The starting design is a 68-residue minibinder that rests two helices and a C-terminal loop against a Fur-family ferric uptake regulator from Cyclobacterium. All structures and outcomes described here are computed predictions, untested by experiment.

Target sequence: MNVDRLKEKITSKGMKFTHQRLVIYRSLCNSQDHPTAEMVYNQITEENPSISMGTVYKTLESFVNAGILQKFRDDQGLMRFDPVMETHSHLYCNESSDIRDYKNPDLEELLHTFFKENQIDGFEVEEVSLVIKGKTK

Starting design: GKPLKTDITKDELAELFIAAFDAEVARQKRRNGGRPLSEERLYEIFEEMLEVYSAIFRLLFGDEPPFQ

The two are predicted to dock like this:
Amino acid sequence: MNVDRLKEKITSKGMKFTHQRLVIYRSLCNSQDHPTAEMVYNQITEENPSISMGTVYKTLESFVNAGILQKFRDDQGLMRFDPVMETHSHLYCNESSDIRDYKNPDLEELLHTFFKENQIDGFEVEEVSLVIKGKTK
Amino acid sequence: GKPLKTDITKDELAELFIAAFDAEVARQKRRNGGRPLSEERLYEIFEEMLEVYSAIFRLLFGDEPPFQ
Repeated sequence: MNVDRLKEKITSKGMKFTHQRLVIYRSLCNSQDHPTAEMVYNQITEENPSISMGTVYKTLESFVNAGILQKFRDDQGLMRFDPVMETHSHLYCNESSDIRDYKNPDLEELLHTFFKENQIDGFEVEEVSLVIKGKTK
Repeated sequence: GKPLKTDITKDELAELFIAAFDAEVARQKRRNGGRPLSEERLYEIFEEMLEVYSAIFRLLFGDEPPFQ
């Protein structure tokens, strides 16, 4: 995810865009293993020694409360953090070239569940955009 | 009711919470013979202290904390 998209995501949730938030969120996006808060801290601390463990924990919790991240306990009881995957669906009319939004919570849940259960090796899904092509009746 | 009279800002309270969490982790590490705490224990400390922070925030400002 580039810096401009991250800034928009953070500010649209009413949070100030700060260096600490950028560094912490980028660490999550680059991780393939749904890190714990301590793992995030360990990944960033060498280059960012002023960021304390408490800052990491509080920042991750604020991201969860803002809907930017989700948290879950794994099979061993460790709390893990995961970026919320975004979905966008559009209907494209072949005859008129008209495009309109299509929002269906059941489709969004299906896509979320699919990519959670069928992780792409070496790749973190950040957004799924569908273009559903057809014609109006 | 009105918030308690204080000079502390919302940002200063958040900074105190962060410092208190870091200090508590260090304290428990010392009692653990200097060995790292488990990840589960670290998050338990965080959750317990977050509840206290939230209660203090509500008392002082009359709002829910915004998690800054």

On the binder's first helix, F17, I18 and F21 cover the target stretch from M53 to K58, while D22 hydrogen-bonds to target S52 and the backbone of G54. On the second helix, Y43 and F46 meet target Y57 and its neighbours, and E47 forms a salt bridge with target R73. In the terminal loop, F67 lies against target E61 and S62. This design is the initial lead.

D22A/E39V/E47T brings a large predicted loss, and the binder can no longer be placed reliably. The substitutions remove the carboxylates that engage target S52, G54 and R73, and shorten the side chain facing target T36 and L78. Lost polar anchoring is a likely cause, although the three effects cannot be separated.

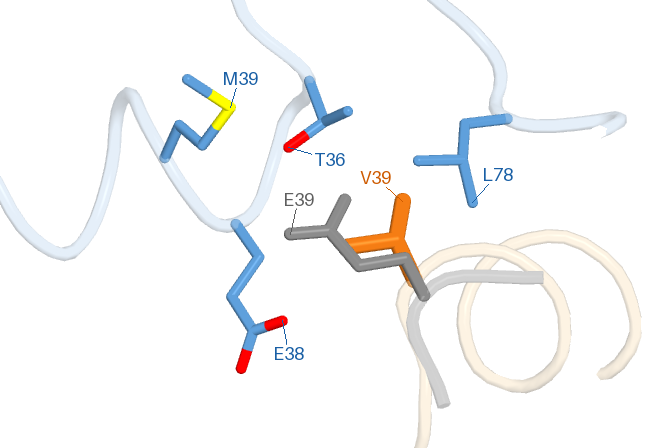
E39V overlaid on the earlier pose, with the old side chain gray, the new one orange and target T36, E38, M39 and L78 blue. Here and below, any dashes link polar atoms that lie close in one sampled model; some don't hold up in repeat predictions, and the text doesn't count them.

K10P/E12Q/I18V is predicted to be neutral, so the lead is unchanged. Binder positions 10 and 12 make no persistent target contact before or after. Valine at 18 meets target G54, T55 and K58 as isoleucine does, suggesting that the extra carbon is dispensable.

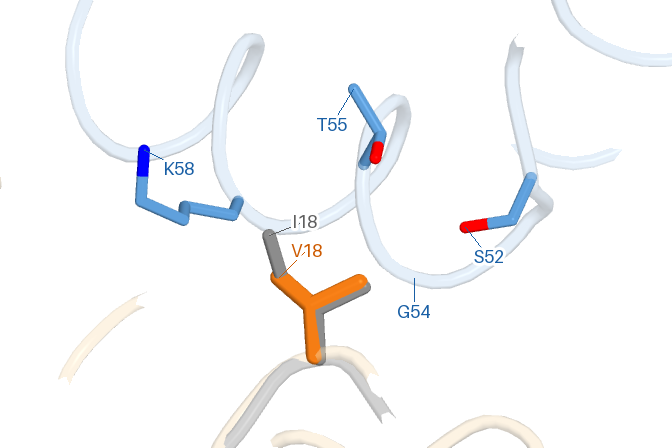
I18V beside target S52, G54, T55 and K58.

With F46V alone, predicted binding is much weaker. The phenylalanine spans target Y57, K58 and E61, where a ring can pack against both the tyrosine and the aliphatic stems of the charged residues. Valine probably cannot reach across this surface, and no dependable binding mode emerges.

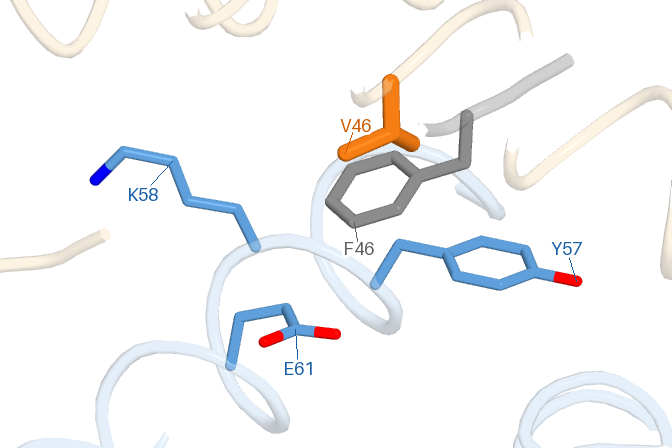
F46V facing target Y57, K58 and E61.

D22L is predicted to be strongly deleterious, leaving the binder's placement uncertain. Aspartate accepts hydrogen bonds from target S52 and the G54 backbone near the start of a helix, a setting that generally favors negative charge. Leucine has a similar branched shape but cannot accept these bonds, which may explain the loss.

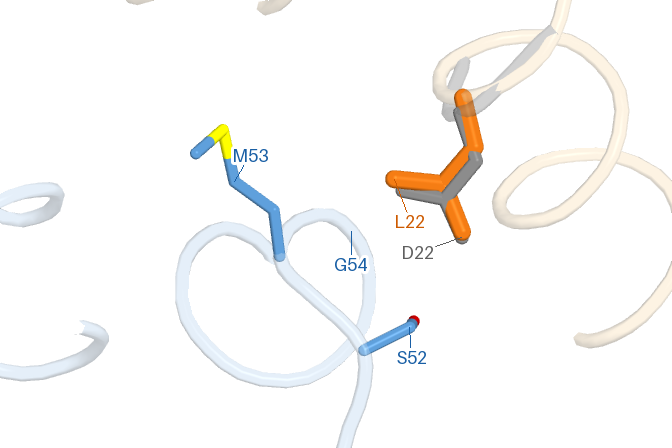
D22L overlaid on the earlier pose near target S52, M53 and G54.

F67Q yields a predicted gain and becomes the current lead. Whereas phenylalanine lies on target E61 and S62, glutamine sits against target N65 and A66. Binder Y53 also reaches target K58, and the backbone of binder Q68 hydrogen-bonds to target S62, so the benefit may come from a resettling of the loop.

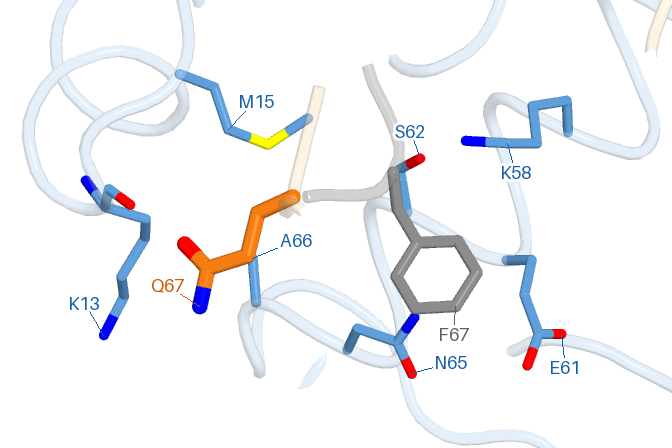
F67Q with target residues including E61, S62, N65 and A66.

Applied to that lead, I18A/E39S/Q67F is predicted to be beneficial. Alanine keeps contact with target G54 and K58 while releasing T55. Serine gives up a hydrogen bond to target T36 but removes a negative charge close to target E38. The restored phenylalanine covers target K58, E61 and S62, and the backbone of binder P66 bonds to target N65. Relief of repulsion is plausible, but no single substitution can be credited. The current lead is now the starting sequence with I18A/E39S.

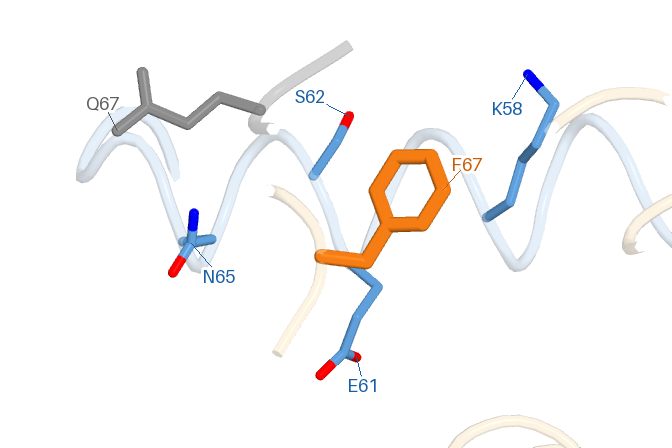
Q67F near target K58, E61, S62 and N65, with the old binder overlaid on the new pose.

A large predicted loss follows from F17W. Tryptophan still touches target K58, but binder Y43 loses target F81 and binder F46 loses target K58. The larger ring may disturb the seating of the second helix.

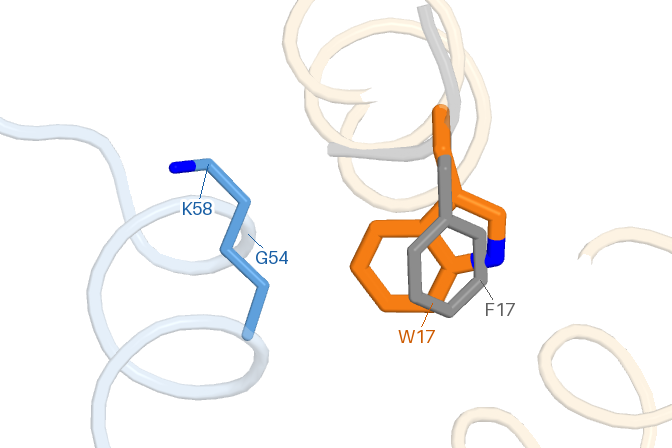
F17W beside target G54 and K58.

Predicted binding is weaker for F17I/L50K/P65A. Lysine at 50 turns a glancing contact with target E61 into a salt bridge, but also approaches the like-charged target K71. Binder positions 17 and 65 disengage, binder L42 leaves target M53, and binder Y43 loses target E61 and F81. The new ion pair apparently cannot offset these combined costs.

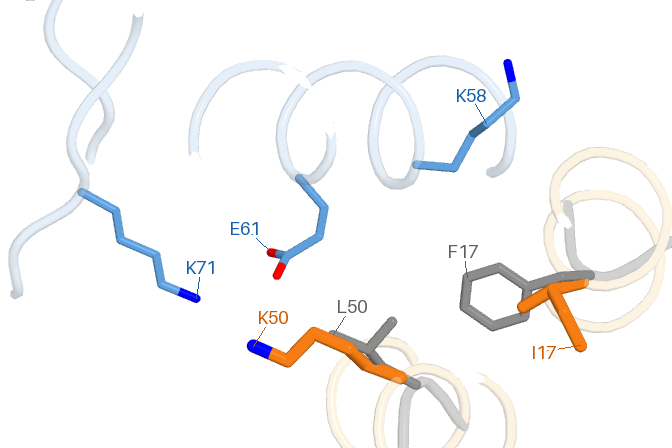
L50K and F17I with target K58, E61 and K71.

A18Q/S39L/L42M is predicted to be highly deleterious, and its arrangement on the target is unresolved. It enlarges the small residues facing target G54 and T36 and alters the packing against target E38 and M53. Crowding is one possible reason, though its source cannot be assigned.

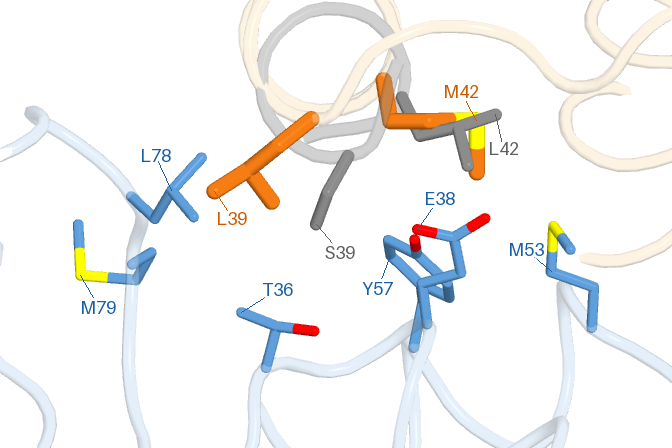
S39L and L42M overlaid on the earlier pose near target T36, E38, M53 and L78.

P65K gives a predicted gain and is carried forward with I18A/E39S in the current lead. Proline only grazes target N65, whereas lysine lies against it. The longer side chain, or a less constrained backbone, may improve the fit of the loop, even though binder Y43 loses its hydrogen bond to target E61.

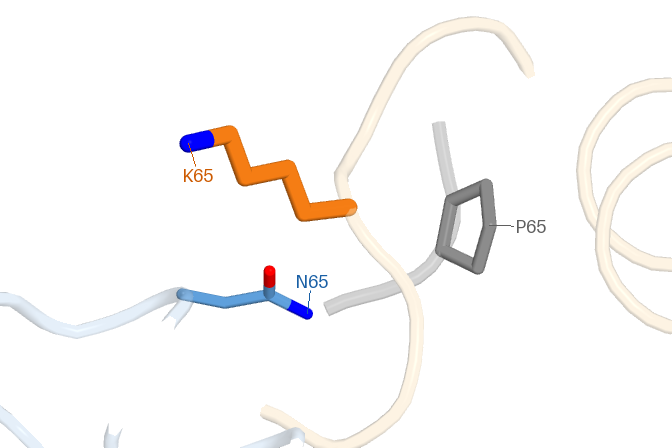
P65K next to target N65.

For A14D/A18L/D22Y, predicted binding is far weaker, with no well-defined complex. The alanines lying against target K58 give way to larger residues, and a bulky ring replaces the aspartate at target S52 and G54. Losing D22 could be enough, given D22L, but the other substitutions may contribute.

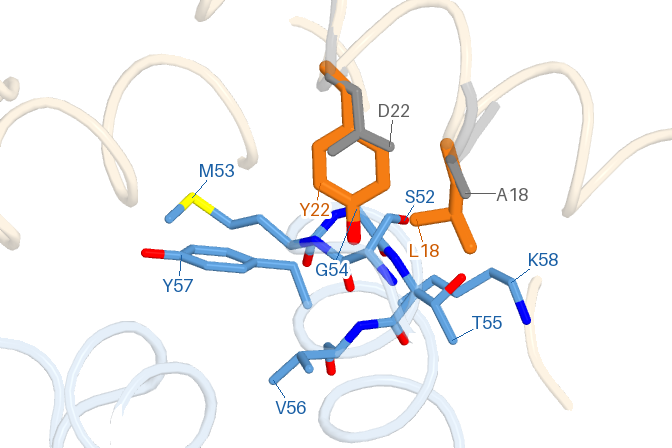
D22Y and A18L overlaid on the earlier pose along target S52 through K58.

D22E/L37M/E47R produces a large predicted loss and cannot be positioned with confidence. Glutamate keeps the charge at 22 but may overshoot target S52 and G54. Arginine at 47 replaces the salt bridge to target R73 with potential repulsion, while the original L37 only brushes target E38. Either polar change could be responsible, so the effect of glutamate alone remains open.

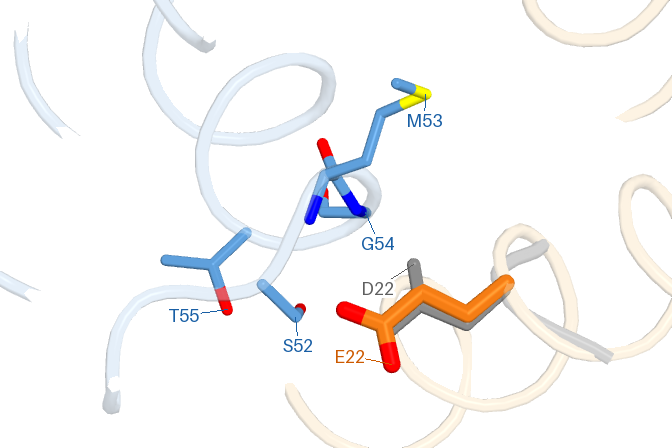
D22E overlaid on the earlier pose near target S52, M53, G54 and T55.

F17D is predicted to be strongly deleterious. Aspartate converts a marginal contact with target K58 into a salt bridge, but binder E15 loses its own bridge to that lysine and binder A18 no longer touches it. Other contacts are both gained and lost, so the interface does not fully explain the size of the effect. Considered alongside the tryptophan and isoleucine designs, the result suggests that phenylalanine supports the binder's own packing.

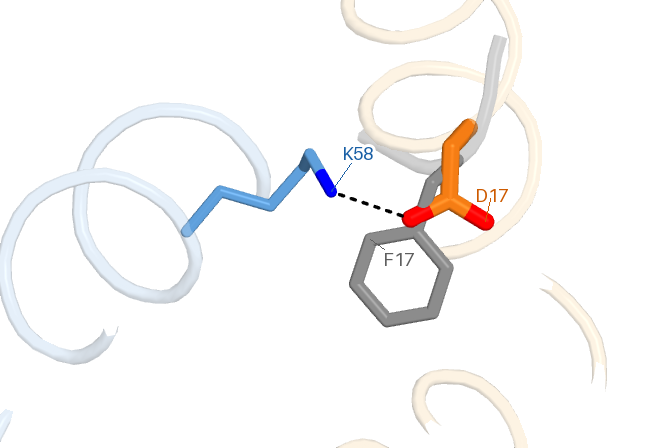
F17D beside target K58.

With F46I, the predicted loss is large and the binding mode becomes uncertain. Isoleucine is hydrophobic but, like valine, is β-branched and has no flat face to lay across target Y57, K58 and E61. This site appears to select for shape and reach as well as nonpolar character.

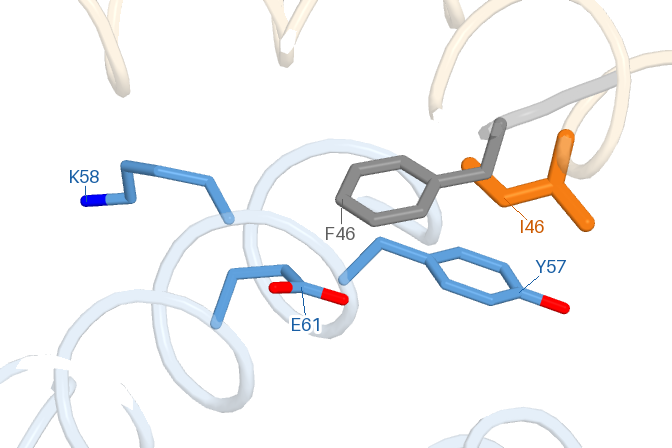
F46I facing target Y57, K58 and E61.

A14E/A18I/E40A leaves predicted binding essentially unchanged, and the current lead stands. Glutamate at 14 forms a salt bridge with target K58 as binder E15 loses one, which may amount to an even exchange. Isoleucine at 18 regains target T55, and position 40 only skims target L78 with either residue. In this combination, alanine is not required at 18.

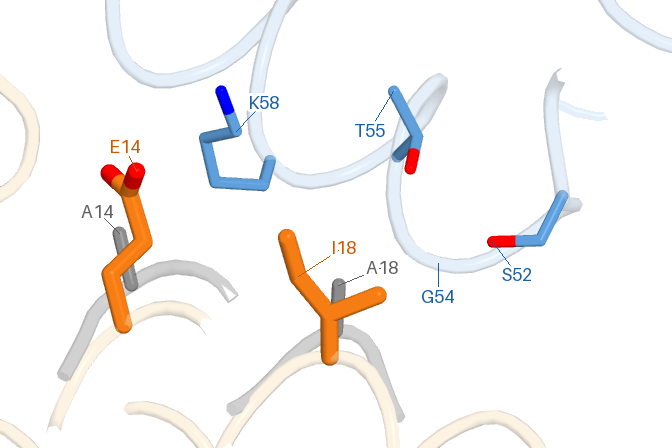
A18I and A14E with target S52, G54, T55 and K58.

Predicted binding is much weaker with S39Y/F46V/F67L, which yields no reliable complex. Tyrosine replaces a serine that hydrogen-bonds to target E38 in the current lead, and the binder's rings over target K58 and E61 are removed. F46V is already strongly deleterious alone in the starting design, so little can be inferred about its companions.

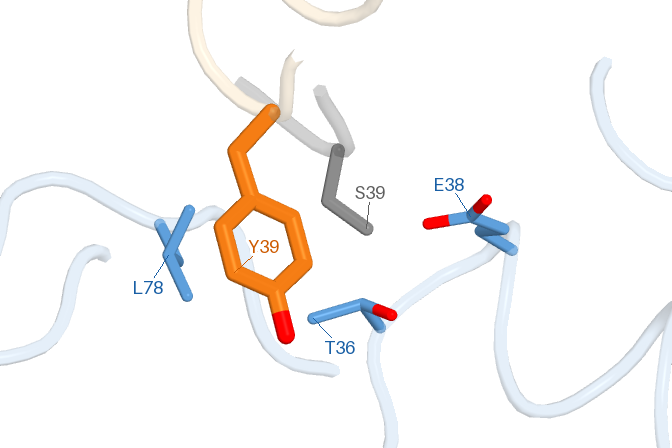
S39Y overlaid on the earlier pose near target T36, E38 and L78.

The best design in the series carries I18A/E39S/P65K. Its interface is confidently modelled, and its predicted binding is much stronger than that of the starting design.

Final design: GKPLKTDITKDELAELFAAAFDAEVARQKRRNGGRPLSSERLYEIFEEMLEVYSAIFRLLFGDEKPFQ

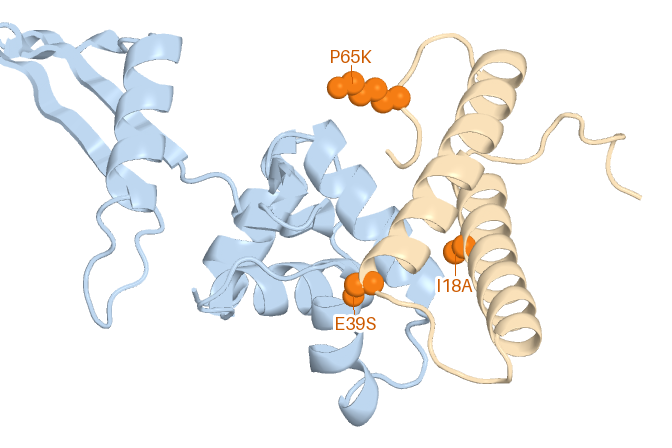
The whole final complex, with the target pale blue, the binder pale orange and the side chains of I18A, E39S and P65K as orange spheres.

The predictions favor a binder with an aromatic centre and well-placed polar anchors. Single substitutions give the clearest support for F46 across target Y57, K58 and E61, for D22 at target S52 and G54, and for F17, despite its slight target contact. Binder F21 and Y43 also surround target Y57, and binder E47 pairs with target R73, although none of these is varied alone.

At the margins, the predictions favor lysine at 65 against target N65 and, less certainly, a small uncharged residue at 39 near target E38. Position 18 accommodates alanine, valine or isoleucine, and position 67 phenylalanine or glutamine. The changes to avoid are β-branched residues at 46, loss of the short hydrogen-bond acceptor at 22, and a larger or charged residue at 17. New salt bridges also deserve caution, since those modelled here either displace an existing partner or sit near a like charge, and none comes with a predicted gain.